The target is a PH domain-containing protein from Salinicoccus.

Target sequence: MDKNRHLYDLKEHILSENEAIGPELIGTIEFESDGRYIFQGSLVPTTDRLFVNIESTDGELQYHQLDYTDISLVTVENRPLSGRIVHFWIGKKVEVSMNVTHEKNLKKFLEFYRKHRARALKYDNYIFEKARGI

Starting binder: VIARLKLEEEFLKVIVEDEKGNETTFYFLLDEDDFEDEDDFVEKFKDLVIEVLENLGYKDIKVEKLN

Folding the sequences together gives this model.
Amino acid sequence: MDKNRHLYDLKEHILSENEAIGPELIGTIEFESDGRYIFQGSLVPTTDRLFVNIESTDGELQYHQLDYTDISLVTVENRPLSGRIVHFWIGKKVEVSMNVTHEKNLKKFLEFYRKHRARALKYDNYIFEKARGI
Amino acid sequence: VIARLKLEEEFLKVIVEDEKGNETTFYFLLDEDDFEDEDDFVEKFKDLVIEVLENLGYKDIKVEKLN
Repeated sequence: MDKNRHLYDLKEHILSENEAIGPELIGTIEFESDGRYIFQGSLVPTTDRLFVNIESTDGELQYHQLDYTDISLVTVENRPLSGRIVHFWIGKKVEVSMNVTHEKNLKKFLEFYRKHRARALKYDNYIFEKARGI
Repeated sequence: VIARLKLEEEFLKVIVEDEKGNETTFYFLLDEDDFEDEDDFVEKFKDLVIEVLENLGYKDIKVEKLN
């Protein structure tokens, strides 16, 4: 099985022409919707959005996205025996959590995320001011 | 529980100690413009820390500065 299939699919079929892929996190993802779901997968930040890529129990790949402007907070929890858990908050709830098994990319992921979320927040404000005129 | 706060580069470090002495460490990723004055950071982040910890199930939260 091609380990990079999800990156290829994003680049060739999902991302905008100028949208670039940043450093990914790989591990166990807890995803909250109508219940709690646990999958193997990856978090792939791009210059525009955060993808939550999961492998379903059938082995099918699913691609979900979060808008940077919808994420209210990111927290990292250190558990002595379990490693590091990254929580993504929307409003007052944790919507996505990842147990990071290898920490190589964690710092680079967070730097990329922070930069592009800040850019997304600025762009929304710029468009609002431009639409109002002077 | 007692939450002890320290500002670090890009993070607010939050060490949570329960009545039995068990510790859990959290790092809150901060926005770039959240740092203006180190001396007042505990009051700046107190409400956020309490809200987050309450949503994680902690009760009777006291917030203080980590030496």

All structures and binding outcomes here come from computed predictions, not measurements.

## Mutant 1

Binder Glu10 forms a salt bridge with target Arg114, near Glu111. Binder Leu29 packs against target Val74, Tyr113 and Arg114, and the binder's Leu30 backbone hydrogen-bonds to that arginine. Would ordering E10L, L29D and L30A give you a better binder than the starting one?

Prediction: No, a far worse binder. No reliable bound arrangement emerges. Placing a charge against Leu29's largely hydrophobic patch is a plausible cause, though the substitutions cannot be separated.

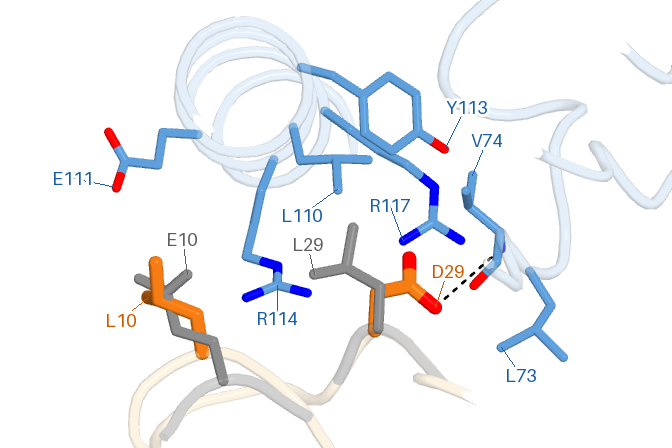
L29D and E10L, with old side chains gray, new ones orange, and target Leu73, Val74, Glu111, Tyr113 and Arg114 blue. The close-ups each come from a single predicted structure, whose polar contacts are dashed; some don't hold up in repeat predictions, and the text doesn't count them.

## Mutant 2

Binder Phe28 rests on target Leu73 and Thr75, and binder Leu56 on target Trp89. Does the mutant with F28Y and L56Y bind better or worse than the parent sequence, the best design so far?

Prediction: Worse; binding drops. Both tyrosines keep the packing, and Tyr56 adds a hydrogen bond to target Thr75, while binder Thr24 loses its packing against target Glu77. Partly burying the new hydroxyls may cost more than it returns.

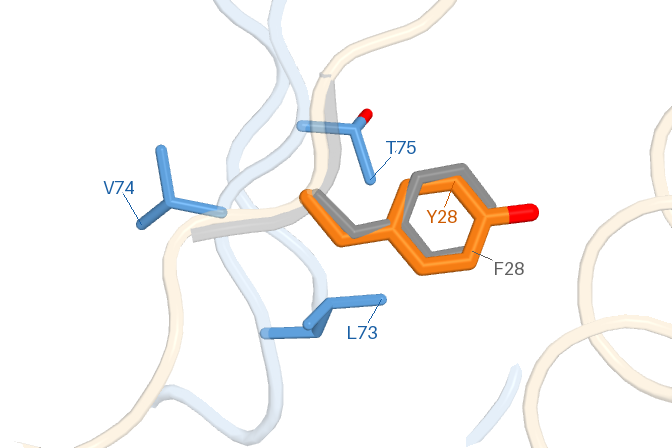
F28Y beside target Leu73, Val74 and Thr75.

## Mutant 3

Just beyond Phe28, the binder's loop residue Asp31 forms a salt bridge with target Arg117. If F28L and D31K went in, would the complex be more or less stable?

Prediction: Much less stable. Leu28 still reaches target Leu73 and Thr75, but Lys31 puts a positive charge beside Arg117. Trading attraction for repulsion probably hurts, and the smaller leucine may contribute.

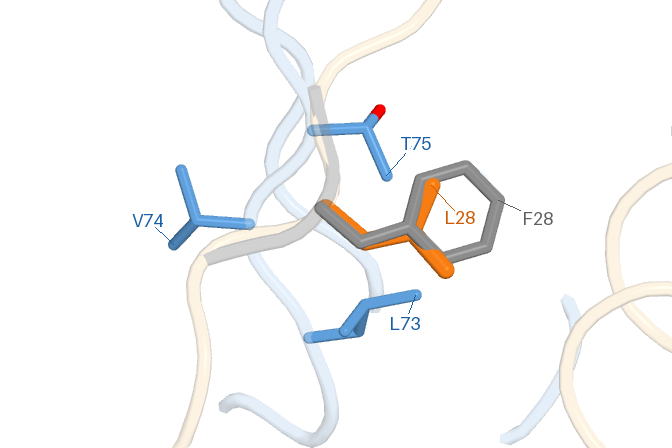
F28L with target Leu73, Val74 and Thr75.

## Mutant 4

The binder's Leu29 lies against target Val74, Tyr113 and Arg114, and its helical Val52 against target Trp89. Would L29M and V52N give you a better binder?

Prediction: No, an equivalent binder, so the parent sequence stays. Met29 keeps leucine's contacts and also reaches target Leu110, while Asn52 still meets Trp89. Another flexible hydrophobic side chain seems acceptable at 29.

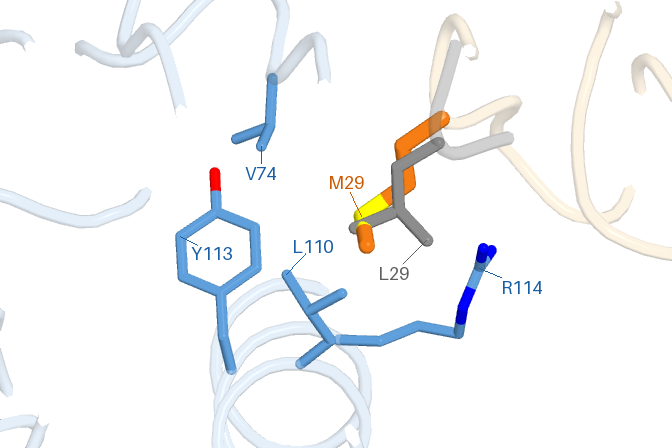
L29M among target Val74, Leu110, Tyr113 and Arg114.

## Mutant 5

Binder Glu10 sits near both Arg114 and the like-charged Glu111 of the target. The binder's Tyr27 pairs backbones with target Val76, and its Leu56 touches target Trp89. With E10V, Y27F and L56F, is binding better or worse?

Prediction: Better; binding improves, and this mutant becomes the parent sequence. Val10 packs against Arg114, Phe27 keeps the backbone bond, and Phe56 spans target His87, Trp89 and Val94. Binder Asn55 also gains a hydrogen bond to the backbone of target Lys92. Broader packing and relief from repulsion could both help.

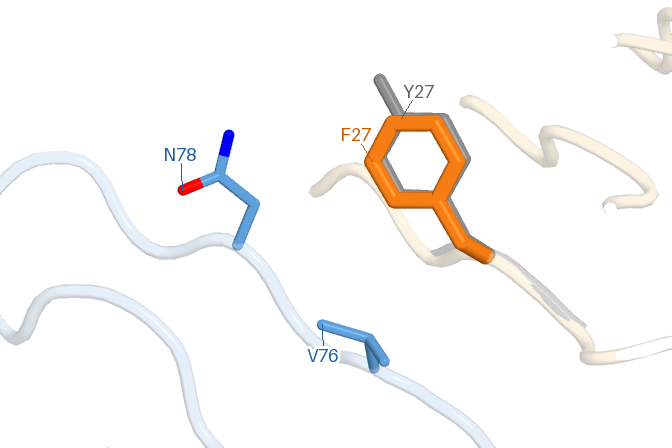
Y27F beside target Val76 and Asn78.

## Mutant 6

In the binder, Phe11 touches target Leu110, Thr25 pairs backbones with target Asn78, Glu32 grazes target Arg114, and Val52 meets target Trp89. Would F11Y, T25H, E32R and V52Y make the complex more or less stable?

Prediction: Far less stable. The contacts at 11, 25 and 52 persist, but Arg32 now lies close to Arg114. Repulsion between the arginines is a likely factor, and tyrosine may be too bulky at 52.

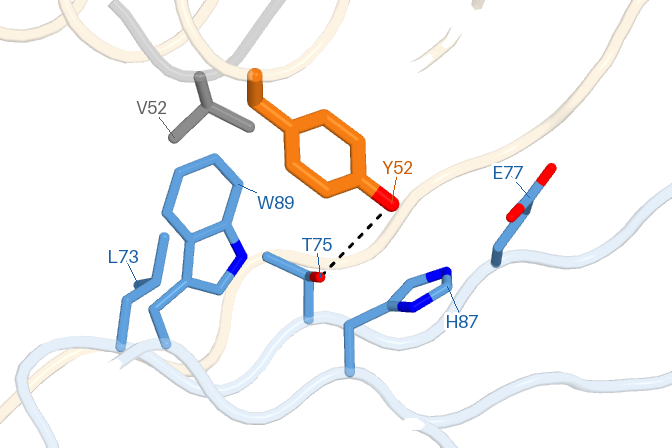
V52Y with target Leu73, Thr75, Glu77, His87 and Trp89.

## Mutant 7

Binder Glu9 and Lys46 have no lasting target contact. Its Thr24 only brushes target Glu77 and Asn78, as its Glu32 does target Arg114 and Ala118. Would ordering E9G, T24V, E32D and K46R give you a better binder?

Prediction: Yes, a better binder, and all four substitutions carry forward. Val24 packs against target Arg79, and Asp32 forms a salt bridge with Arg114, perhaps because the shorter acid positions its charge better. Gly9 and Arg46 remain out of steady contact, though indirect effects are possible.

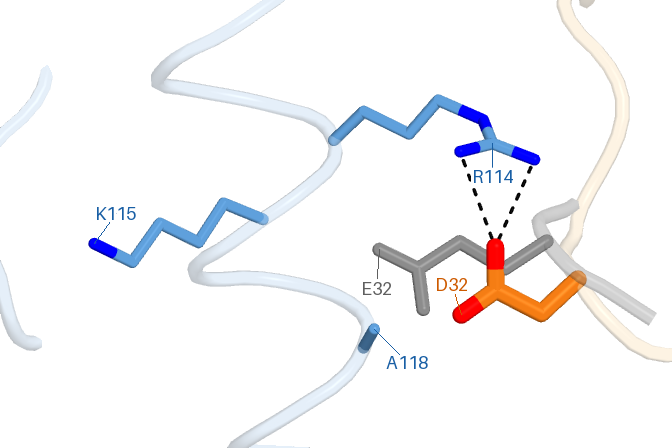
E32D near target Arg114, Lys115 and Ala118.

## Mutant 8

Binder Phe11 and Leu29 cover target Leu110, Val74, Tyr113 and Arg114. The binder's Phe27 pairs with target Val76, and its Glu51 forms a salt bridge with target Lys92. Does the mutant with F11A, F27Y, L29F and E51K bind better or worse?

Prediction: Worse; binding weakens. Ala11 and Lys51 lose their partners, while Tyr27 keeps its backbone bond. Phe29 now packs against target Val76, Leu110 and Arg114. The lost hydrophobic contact and salt bridge may both matter.

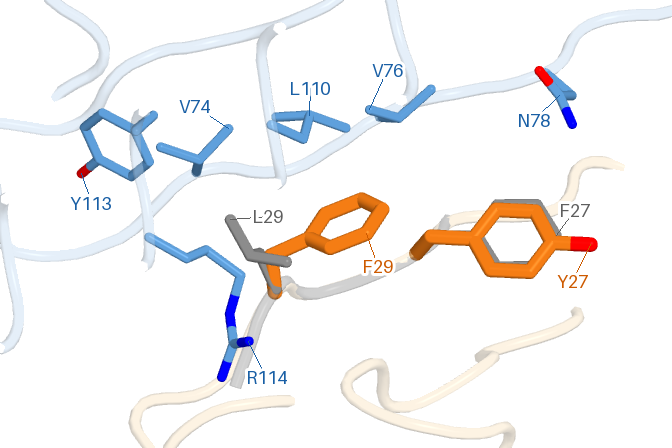
L29F and F27Y with target Val74, Val76, Leu110, Tyr113 and Arg114.

## Mutant 9

Binder Thr25 and Phe28 lie along the target strand running from Leu73 to Asn78, while binder Asp31 and Glu51 pair with target Arg117 and Lys92. If T25Q, F28Q, D31G and E51Q went in, would the complex be more or less stable?

Prediction: Much less stable. Both salt bridges disappear and the binder slips, so its residues 26 and 28 take over the backbone bonds of 25 and 27. Losing the aromatic ring and the charges plausibly removes what holds the strand in register.

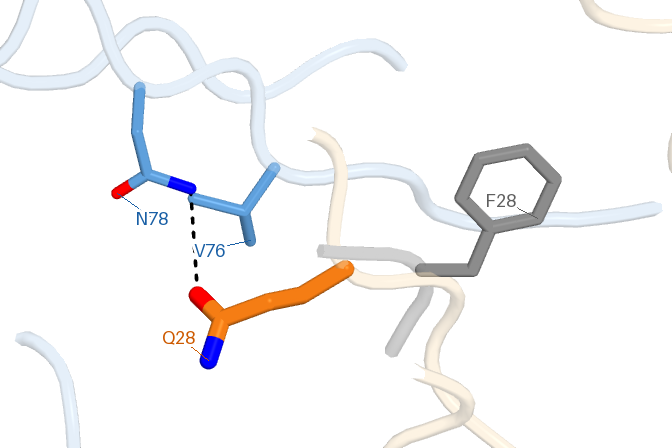
F28Q near target Val76 and Asn78, with the old binder overlaid on the new pose.

## Mutant 10

Along the binder's pairing strand, Val24 meets target Arg79, Phe26 rests on target Glu77, and Phe27 bonds to target Val76. Would V24T, F26Y and F27Y give you a better binder?

Prediction: No, a comparable one, and the parent sequence stays. Thr24 only grazes Arg79, while both tyrosines preserve the existing contacts. The effects may be small or may cancel.

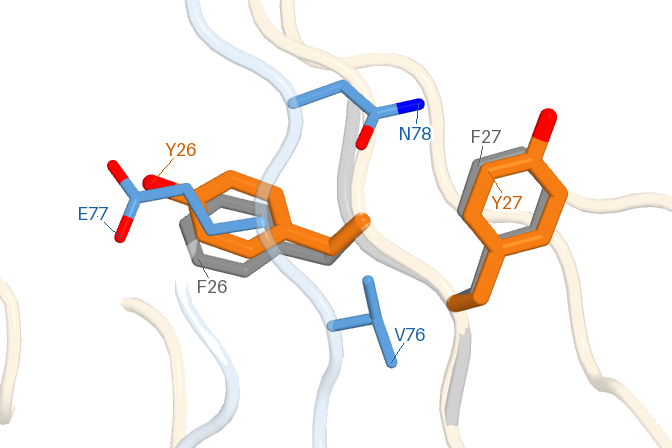
F27Y and F26Y along target Val76, Glu77 and Asn78.

## Mutant 11

Binder Phe26, Asp31 and Glu51 contact target Glu77, Arg117 and Lys92 respectively, while binder Leu66 has no regular partner. With F26Y, D31E, E51S and L66E, is binding better or worse?

Prediction: Neither, it is about the same, and nothing carries forward. Tyr26 stays on Glu77, and Glu31 keeps the salt bridge while adding a backbone hydrogen bond to target Arg114. Ser51 and Glu66 make no steady contact, suggesting that the Lys92 bridge is dispensable here.

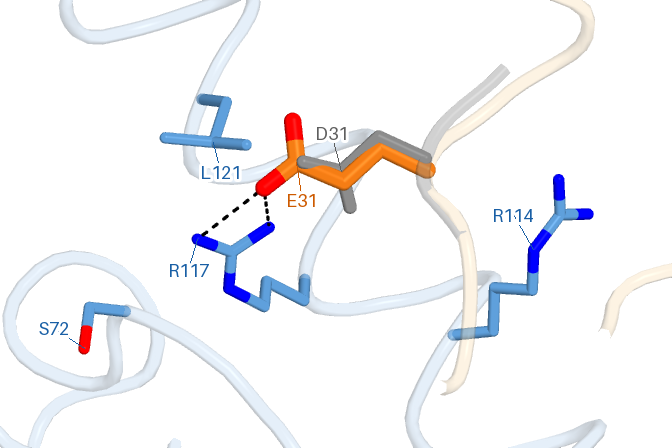
D31E with target Ser72, Arg114, Arg117 and Leu121.

## Mutant 12

The binder's Glu23 brushes target Asn78 and Pro80, its Phe27 pairs with target Val76, and its Asn55 contacts target Trp89 and Lys92. Would E23A, F27L and N55V make the complex more or less stable?

Prediction: About equally stable, leaving the parent sequence unchanged. Ala23 remains peripheral, and Val55 keeps the Trp89 packing without the Lys92 hydrogen bond. Leu27 is probably tolerated because this position binds through its backbone.

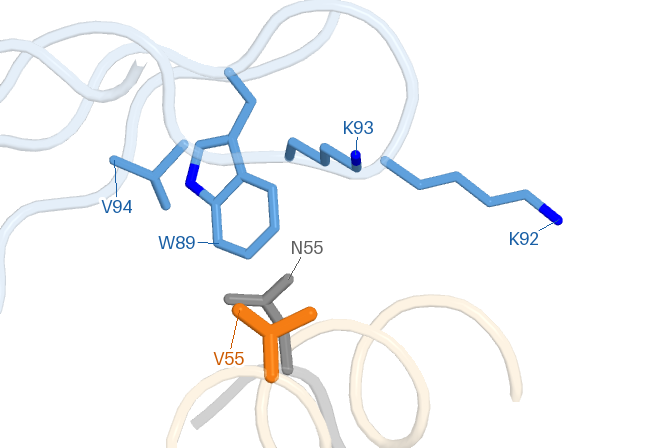
N55V beside target Trp89, Lys92, Lys93 and Val94.

## Mutant 13

Binder Glu23 lies at the interface's edge, with its neighbours Phe26 and Phe27 along target Glu77 and Val76. Would ordering E23I, F26Y and F27Y give you a better binder?

Prediction: No, an equivalent binder, which is not kept. Ile23 scarcely reaches target Pro80, and the tyrosines retain the earlier contacts. A hydrophobic residue at 23 apparently finds little to cover.

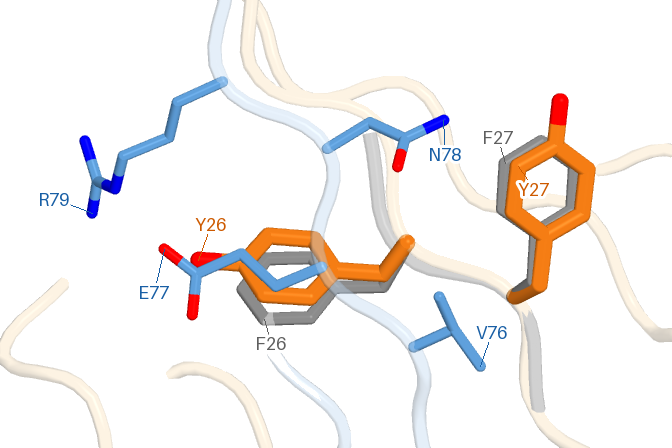
F27Y and F26Y with target Val76, Glu77, Asn78 and Arg79.

## Mutant 14

On the binder's second helix, Glu51 pairs with target Lys92 and Val52 touches target Trp89; binder Glu23 skims target Pro80. Does the mutant with E23I, E51W and V52W bind better or worse?

Prediction: Far worse; binding drops sharply. Ile23 has no steady contact, Trp51 lies against Lys92 without a salt bridge, and Trp52 reaches target Leu73 as well as Trp89. These contacts do not explain so large a loss. Since Ile23 and Ser51 are tolerated in other mutants, crowding by the tryptophans is a reasonable guess.

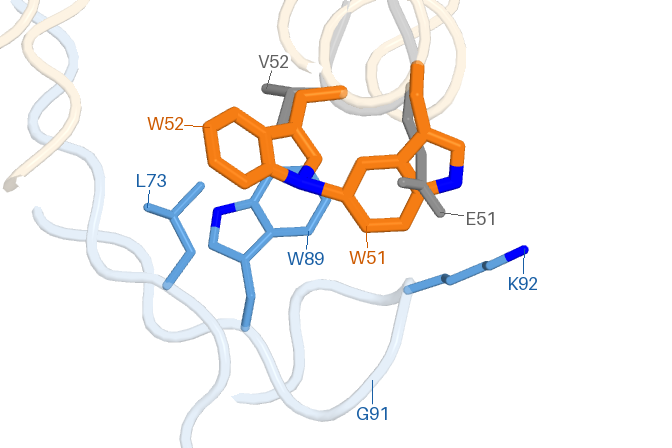
V52W and E51W near target Leu73, Trp89, Gly91 and Lys92.

## Mutant 15

Binder Val10 touches target Arg114, while binder Phe26, Phe27 and Phe28 line the target strand from Glu77 to Leu73. If V10N, F26T, F27L and F28R went in, would the complex be more or less stable?

Prediction: Far less stable. Asn10 hydrogen-bonds to Arg114, but the binder strand slides, pairing through 26, 28 and 30 instead of 25, 27 and 29. The mutant containing F28Q also slips, suggesting that a hydrophobic side chain at 28 helps set the register.

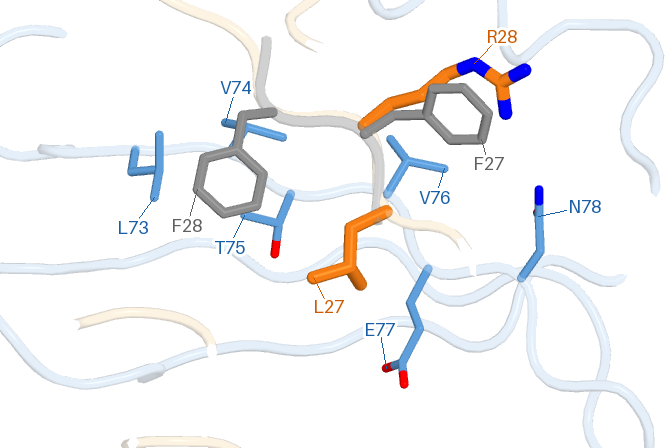
F28R and F27L along target Leu73 through Asn78.

## Mutant 16

Binder Phe26 rests on target Glu77, and the binder's loop residue Asp40 has no lasting target contact. Would F26Y and D40N give you a better binder?

Prediction: Yes, a better binder, and both substitutions are kept. Tyr26 still packs against Glu77 and Asn40 gains no partner, so the contacts leave the improvement unexplained. F26Y also appears in three neutral mutants, so it cannot simply take the credit.

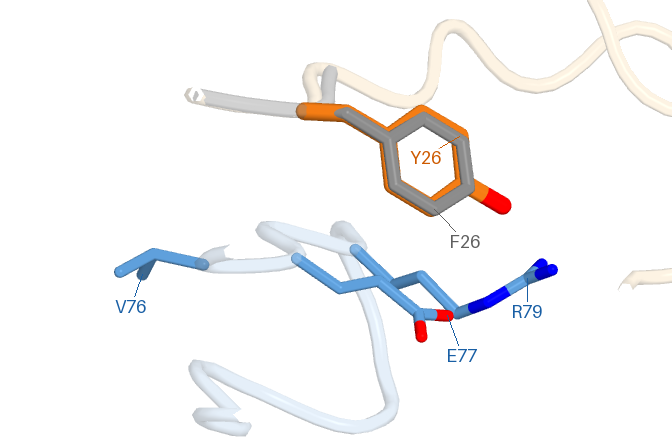
F26Y beside target Val76, Glu77 and Arg79.

## What the target wants

The best design carries E9G, E10V, T24V, F26Y, Y27F, E32D, D40N, K46R and L56F, and is predicted to bind far better than the starting binder.

Final binder: VIARLKLEGVFLKVIVEDEKGNEVTYFFLLDDDDFEDEDNFVEKFRDLVIEVLENFGYKDIKVEKLN

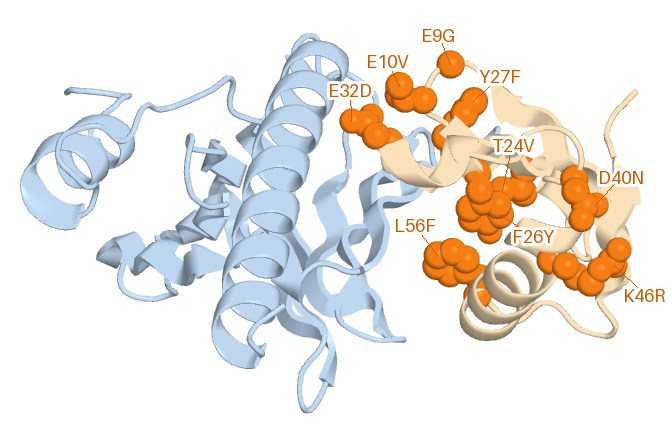
The final complex, with the target pale blue, the binder pale orange and the substituted side chains as orange spheres.

The predictions favor a binder strand whose residues 25, 27 and 29 pair backbones with target Asn78, Val76 and Val74. Position 27 accepts phenylalanine, tyrosine or leucine. Around it, they favor valine at 24 against target Arg79, an aromatic ring at 26 over target Glu77, phenylalanine at 28 on target Leu73 and Thr75, and leucine or methionine at 29.

Facing the target helix, the favored binder has hydrophobic Val10 and Phe11, plus acids at 31 and 32 for target Arg117 and Arg114. Around target Trp89, it has a compact residue at 52 and phenylalanine at 56.

Although every mutant combines substitutions, the predictions argue against positive charges at binder positions 31 and 32, an acid at 29, large rings at 52, and replacing Phe28.